# Minibinder substitutions against an Oscillospiraceae spore coat protein

The target was a spore coat protein from an Oscillospiraceae bacterium, possibly a single domain of it.

Target sequence: MTLTQKEKSLLKDMKDAEKLCIQKYKNASDCAIDPQLKNLFSELSMAEQQHLSIFEKMEKGTVEQPQSGDGNQPEFTATYGKENTKDKQNDAFLCSDLLAAEKHASHLYDTCVFEFTDVNARQAINTIQKQEQNHGKSIYDYMNVNNMYS

The site was mostly helical, spanning target residues from Asp13 to Ile33 and from Lys86 to Leu108. It mixed nonpolar side chains, such as Leu20 and Phe93, with amides and charged groups. The binder was a 64-residue, three-helix protein.

Starting sequence: SYAIKAAKDLLDEYKKILDIWKNEPEKANPRIEYVLSMLEFLIEDYPQFAEEAKEVYEEVKKLQ

Folding the sequences together gives this model.
Amino acid sequence: MTLTQKEKSLLKDMKDAEKLCIQKYKNASDCAIDPQLKNLFSELSMAEQQHLSIFEKMEKGTVEQPQSGDGNQPEFTATYGKENTKDKQNDAFLCSDLLAAEKHASHLYDTCVFEFTDVNARQAINTIQKQEQNHGKSIYDYMNVNNMYS
Amino acid sequence: SYAIKAAKDLLDEYKKILDIWKNEPEKANPRIEYVLSMLEFLIEDYPQFAEEAKEVYEEVKKLQ
């Protein structure tokens, strides 16, 4: 695959966005109090690293399709009740920060899908965007089980 | 340059959070550690606003 100058610029943007997300998930995993949340953020960091690898290969002219998710979503047990403890406030803050990151990434990838010529590149970006939506759903489910809304 | 905009939006969000924490310091802990680590990343990887990020870093660090 031969890339246009615009496609090269968009790939740089997607790579840098993935590097930001990787760092957010790594740091959030380190700072999370609940072991379930530490594990979720660590797994999501690894998923974002796979996205970065795919974009790096695209820059070299190779389109690798992301692996499909297995369809199973993580199931969480409640660690926090309705009381707004400091540990709960910490973990809710991390979740909100990462949900915002997932929304930003999704906006970028929605734009990029329309700008690539190669059909396989479009498919890969679209699948990555779907995986970002699934990441957001996992964080949403964790927050819901742990009384972190309203 | 979407990534630069996203990183700048993050820095601006941390500025807003810093204002809240200056008025309610008890809300900062333990969150300070995460915010400082993200500011370190912004300082290293985004020279376009590294000085601004460093200023925010030093203000957040005072709340420790």

All structures and binding effects were predicted rather than measured, and could be mistaken. Each round applied binder substitutions to the best design so far and was judged against it.

## 1. p.Arg31Lys

Binder loop residue Arg31 hydrogen-bonded to target Gln89 and lay against Gln89 and Phe93. With lysine, the design was predicted to bind far better and became the best design so far. Lys31 lost the hydrogen bonds but touched target Gln89, Asn90 and Phe93. Its slimmer tip may have fitted more easily while retaining the positive charge.

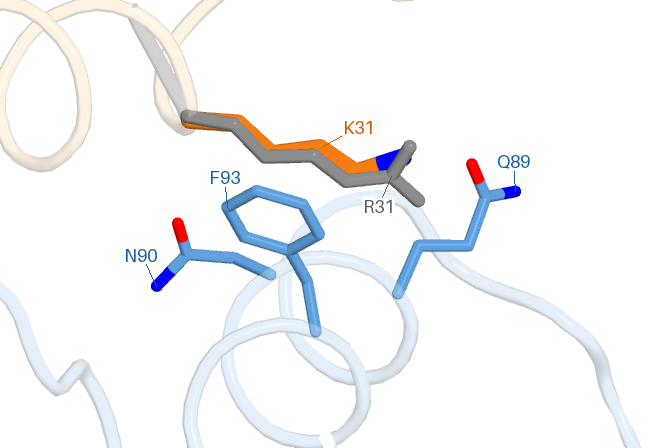
p.Arg31Lys beside target Gln89, Asn90 and Phe93, with the old side chain gray, the new one orange and target residues blue. Each close-up shows one of several predicted models, with close polar atoms joined by dashes; only those that persist from model to model count as bonds in the text.

## 2. p.Ala3Met/p.Tyr34Arg

Ala3, in helix 1, contacted target Asp13 and Asp16. Tyr34, in helix 2, rested on target Asn27, Ala28, Cys31, Phe93 and Leu94 and hydrogen-bonded to Asp97. The pair was expected to hurt badly. No reliable binding arrangement emerged. Arginine probably suited the ring's largely nonpolar surroundings poorly, though methionine may have contributed.

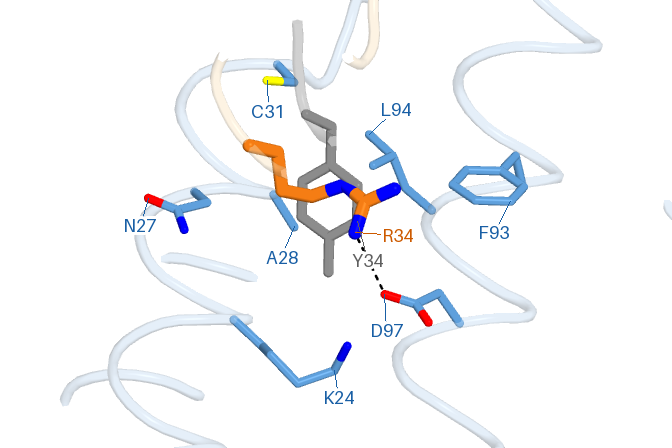
p.Tyr34Arg among target Asn27, Ala28, Cys31, Phe93, Leu94 and Asp97.

## 3. p.Ala7Val/p.Phe41Ala

Ala7, in helix 1, grazed target Leu20, while Phe41, in helix 2, covered Leu20 and Gln23. This design was predicted to bind much worse. Val7 made no lasting target contact, and Ala41 reached only Gln23. Removing a large nonpolar group was a plausible cause, but neither substitution was tested alone.

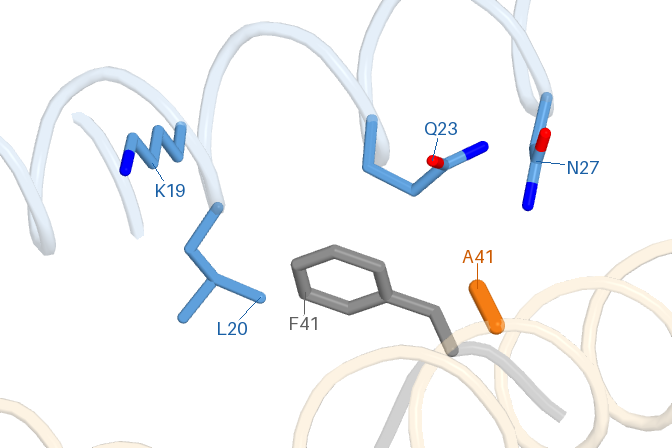
p.Phe41Ala near target Leu20 and Gln23.

## 4. p.Phe41Gln

The binder's Phe41, lying over target Leu20 and Gln23, was next replaced by itself. Glutamine was expected to hurt severely. It kept only the Gln23 contact, suggesting that a polar amide was a poor replacement for a hydrophobic group beside leucine.

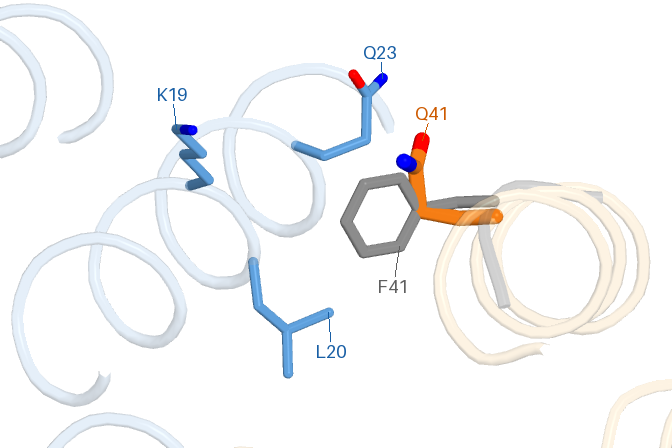
p.Phe41Gln near target Lys19, Leu20 and Gln23.

## 5. p.Ala3Ile/p.Tyr34Gln

Ala3 sat against target Asp16, and Tyr34 bridged the target helices bearing Asn27 and Asp97. The variant was predicted to bind far worse. Its placement on the target was again uncertain. Glutamine could offer hydrogen bonds but no broad ring, while isoleucine might have crowded Asp16; the two effects were inseparable.

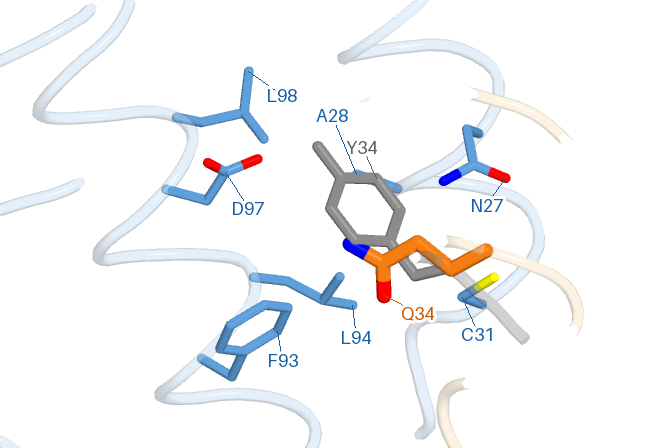
p.Tyr34Gln among target Asn27, Ala28, Cys31, Phe93, Leu94 and Asp97.

## 6. p.Ile4Thr/p.Phe41Ile

Ile4, in helix 1, had no steady partner on the target, whereas Phe41 touched Leu20 and Gln23. Predicted binding was about the same, and the pair was not retained. Thr4 stayed clear of the target, and Ile41 touched only Gln23. Binder Tyr2 and Leu10 also lost contacts. Since alanine and glutamine had likewise lost Leu20, nonpolar bulk at position 41 may have mattered more than that particular contact.

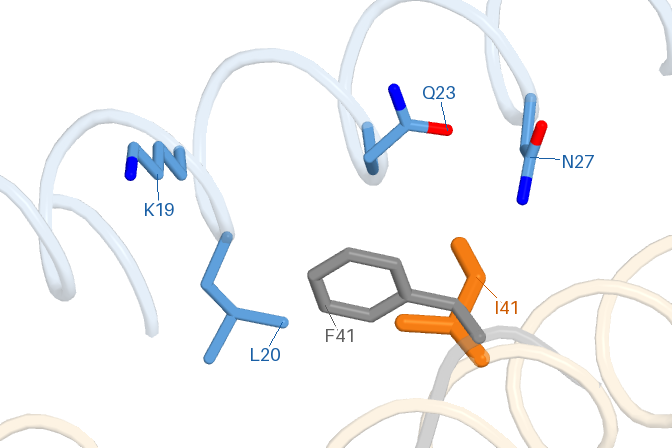
p.Phe41Ile near target Leu20 and Gln23.

## 7. p.Glu26Gln/p.Lys31Ile

In the binder loop, Glu26 formed a backbone hydrogen bond with target Lys86, and Lys31 touched Gln89, Asn90 and Phe93. Together the substitutions were expected to hurt. Gln26 lost its bond, and Ile31 no longer reached Gln89. Either neutralizing a residue near Lys86 or stiffening the loop with a branched side chain could have been responsible.

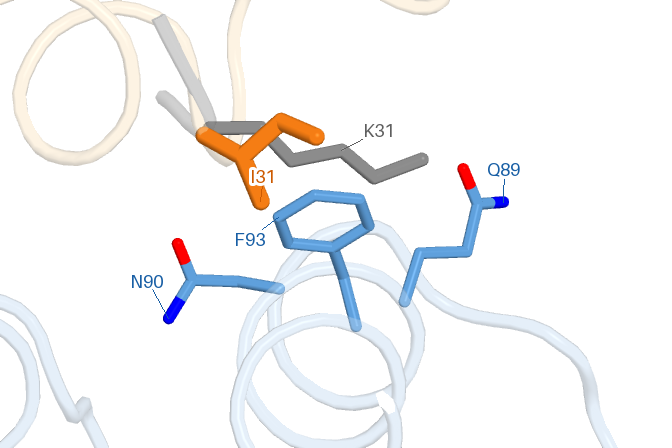
p.Lys31Ile beside target Gln89, Asn90 and Phe93.

## 8. p.Ser37Ala/p.Val60Leu

Ser37, in helix 2, hydrogen-bonded to target Asn27; Val60, in helix 3, lay outside the interface. The design was predicted to bind better, and both substitutions were carried forward. Ala37 still touched Asn27 without the hydrogen bond, and Leu60 made no steady target contact. Both new residues favor helices more than their predecessors, so either may have stabilized the binder.

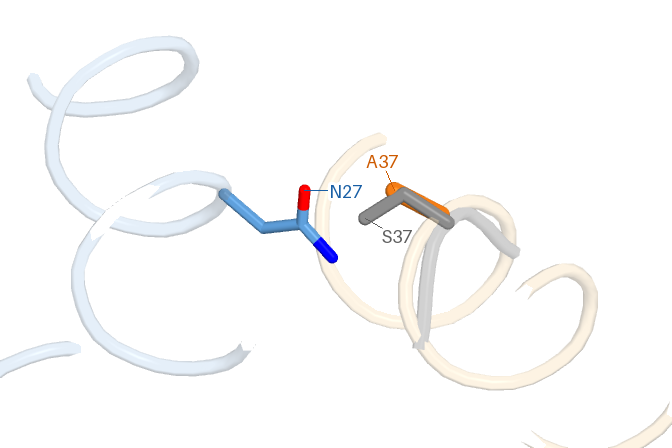
p.Ser37Ala against target Asn27.

## 9. p.Ile32Lys/p.Met38Phe

Within helix 2, Ile32 had no regular target contact, and Met38 lay against target Lys24 and Asn27. This combination was predicted to bind much worse. Phe38 exchanged Asn27 for Leu20, and binder Tyr34 gained contacts with target Lys24 and Phe93. The rigid ring may have disturbed the fit, or Lys32, still off the interface, may have weakened the binder's own packing.

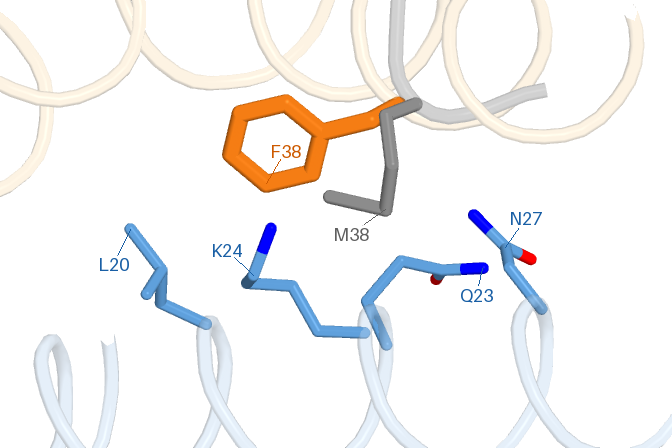
p.Met38Phe among target Leu20, Gln23, Lys24 and Asn27.

## 10. p.Pro30Asn/p.Tyr46Leu

Loop residue Pro30 rested on target Asn90, and Tyr46, in another loop, brushed Asp16. The pair was expected to hurt greatly. Asn30 only skimmed target Ile33, Asp87 and Asn90, Leu46 lost contact, and binder Glu26 lost its bond to Lys86. Proline may have held its loop in shape, although the tyrosine replacement could also have mattered.

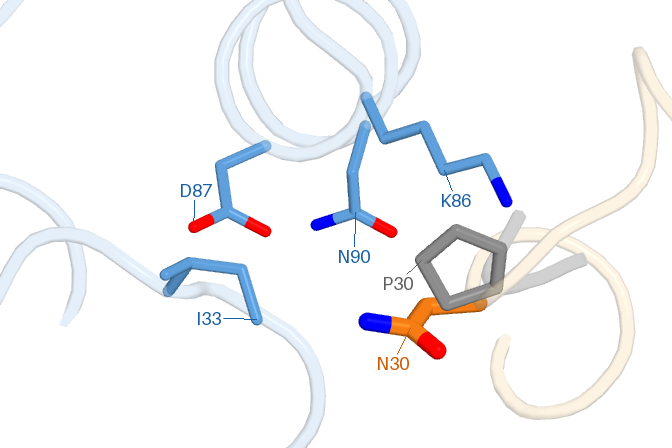
p.Pro30Asn near target Ile33, Lys86, Asp87 and Asn90.

## 11. p.Glu13Gln/p.Lys16Val

Neither Glu13 nor Lys16, both in binder helix 1, consistently touched the target. Replacing them was expected to help, and this became the best design so far. Gln13 lightly touched target Phe93 and Asp97, while Val16 remained apart. Binder Leu10 gained target Leu20, and Asn29 and Pro30 took over from Lys31 against Phe93. Removing a negative charge near Asp97 may have eased repulsion, but valine's share was unknown.

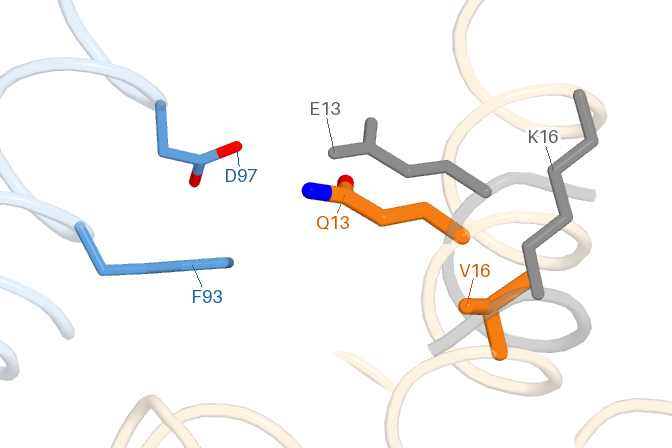
p.Glu13Gln/p.Lys16Val with target Phe93 and Asp97.

## 12. p.Val35Ser

Val35, in helix 2, had touched target Phe93 in the starting design but no longer did so steadily. With serine, the binder was predicted to bind far worse. Ser35 just reached Phe93, while binder Asn29 and Pro30 left that ring and Leu10 left target Leu20. Valine probably supported the interface indirectly, through nonpolar packing within the binder.

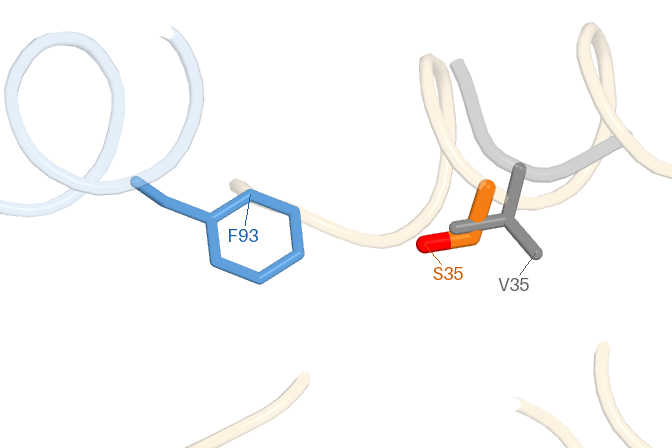
p.Val35Ser near target Phe93.

## 13. p.Pro30Gln/p.Tyr46Arg

Pro30 now lay on target Phe93, and Tyr46 lightly touched Asp16. These substitutions were expected to hurt badly. The binder shifted, Gln30 had no stable contact, and Arg46 only grazed Asp16. Binder Ser1, Leu10 and Asn29 also lost contacts. A loosened loop again seemed plausible, but position 46 had changed alongside proline both times.

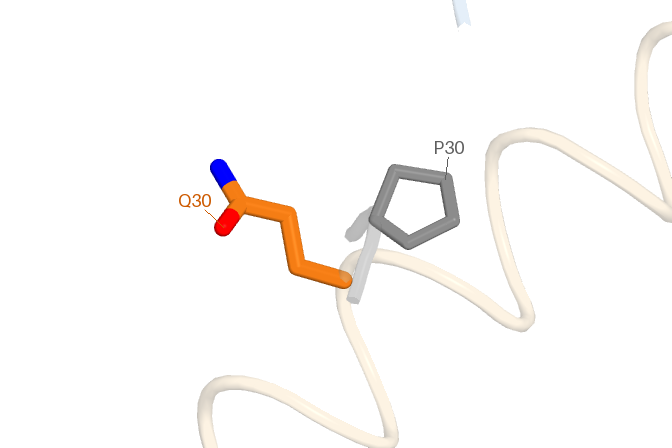
p.Pro30Gln, with the old binder overlaid on the new pose and no target residue close enough to draw.

## 14. p.Asn29Ala/p.Val35Ser

Loop residue Asn29 hydrogen-bonded to target Gln89 and the Asn90 backbone and touched Phe93; Val35 had no steady target contact. The design was predicted to bind worse. Ala29 lost those bonds and merely brushed target Lys86, while Ser35 grazed Phe93. Binder Gln13 gained a hydrogen bond to target Asp97. The decline was smaller than with p.Val35Ser alone, so alanine could not be assigned a cost here.

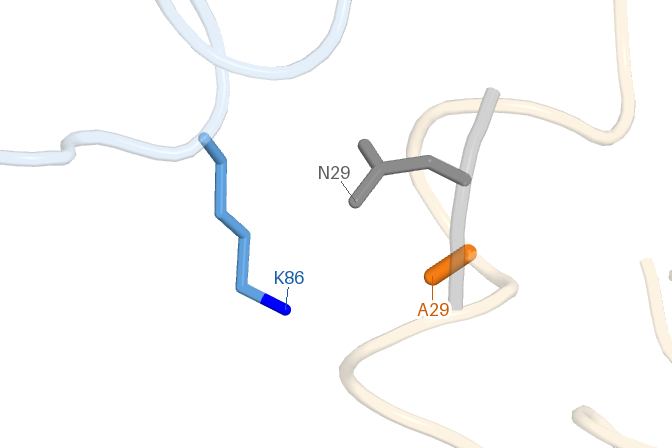
p.Asn29Ala near target Lys86, with the old binder overlaid on the new pose.

## 15. p.Asn29Ala/p.Ile32Met

Asn29, bonded to target Gln89 and Asn90, was replaced together with Ile32, which lay off the interface. The variant was predicted to bind much worse. Neither new residue held a target contact, and binder Lys31 lost its backbone bond to Asn90. Loss of the amide's hydrogen bonds or altered internal packing at position 32 may have unsettled the loop.

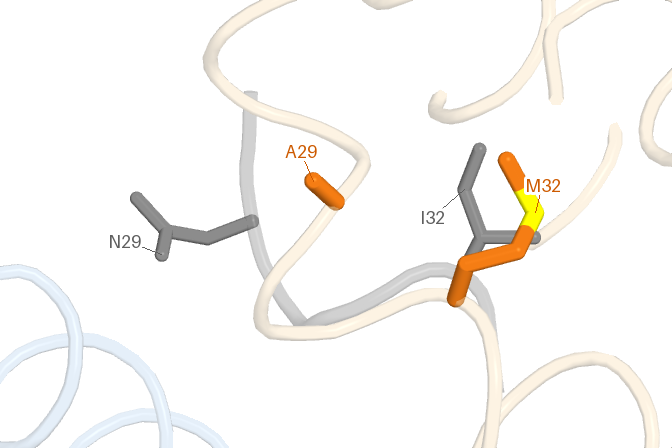
p.Asn29Ala/p.Ile32Met, with the old binder overlaid on the new pose and no target residue within drawing range.

## 16. p.Lys31Ser/p.Ala37Leu

Lys31 touched target Asn90 and bonded to it through the backbone, while Ala37 sat against Asn27. The pair was expected to hurt. Ser31 formed hydrogen bonds with Asn90 and touched Phe93, and Leu37 kept Asn27. However, binder Leu10 lost target Leu20 and Pro30 lost Phe93. The new bonds apparently did not offset this rearrangement, which either substitution could have caused.

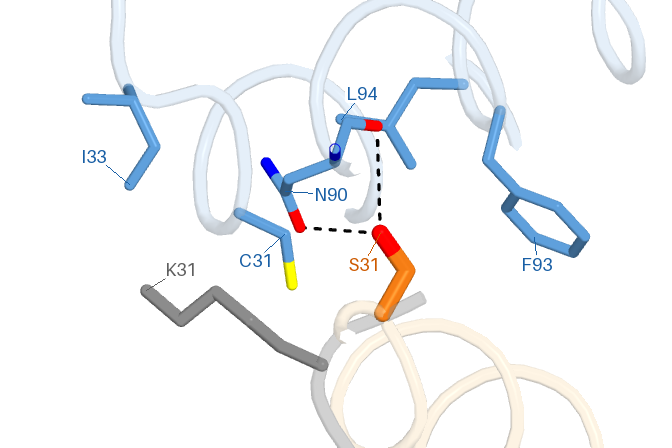
p.Lys31Ser near target Asn90, Phe93 and Leu94.

## 17. p.Ser1Asp/p.Tyr34Thr

The binder's terminal Ser1 hydrogen-bonded to target Asp13. Tyr34 contacted target Asn27, Ala28, Cys31 and Leu94 and bonded to Asp97. This design was predicted to bind far worse. No dependable complex was modelled. Threonine was probably too short to fill the tyrosine's place, and aspartate may have repelled Asp13.

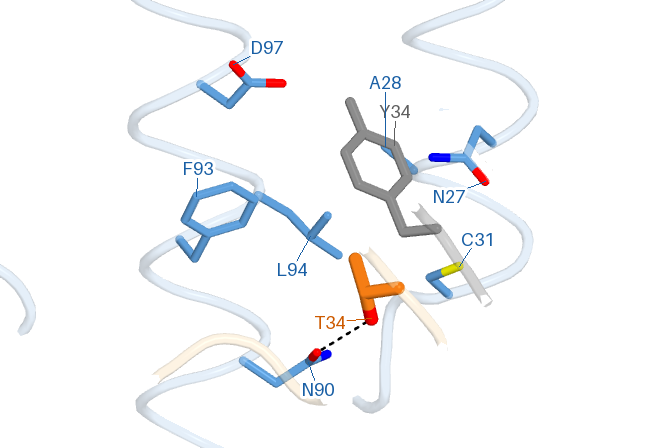
p.Tyr34Thr among target Asn27, Ala28, Cys31, Leu94 and Asp97.

## The best design and what the target favors

The best design overall came from round 11 and carried p.Glu13Gln/p.Lys16Val/p.Arg31Lys/p.Ser37Ala/p.Val60Leu. It was predicted to bind far better than the starting design, with a confidently modelled interface.

Final sequence: SYAIKAAKDLLDQYKVILDIWKNEPEKANPKIEYVLAMLEFLIEDYPQFAEEAKEVYEELKKLQ

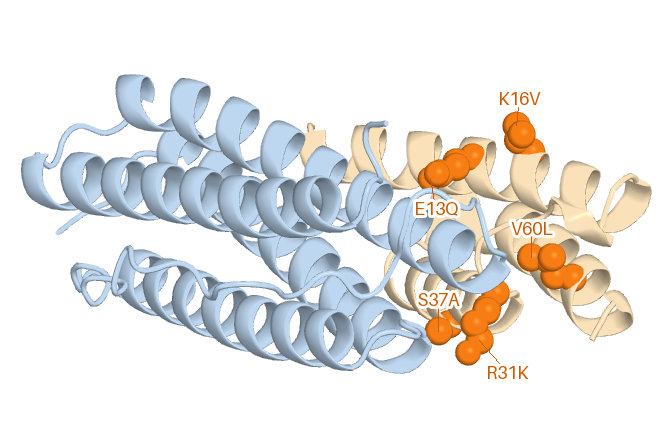
The final complex, with the target pale blue, the binder pale orange and side chains that differ from the start as orange spheres.

The predictions favored tyrosine at binder position 34, with its ring against target Asn27, Ala28, Cys31 and Leu94 and a hydrogen bond to Asp97. Every replacement left the complex uncertain, although each had a partner substitution. Position 41, beside target Leu20 and Gln23, favored nonpolar bulk such as phenylalanine or possibly isoleucine.

Facing target Gln89, Asn90 and Phe93, the preferred binder loop had Asn29, Pro30 and Lys31, with lysine's advantage over arginine shown in isolation. Binder Leu10, Ile17 and Met38 supplied further nonpolar contacts. Paired substitutions tentatively supported neutral Gln13 near target Asp97 and small Ala37 against Asn27.

The predictions argued against polar replacements such as glutamine at binder position 41 or serine at 35 and, less conclusively, against disturbing Ile32 or the loop's proline. Nonpolar fit and support from within the binder appeared to matter more than additional hydrogen bonds.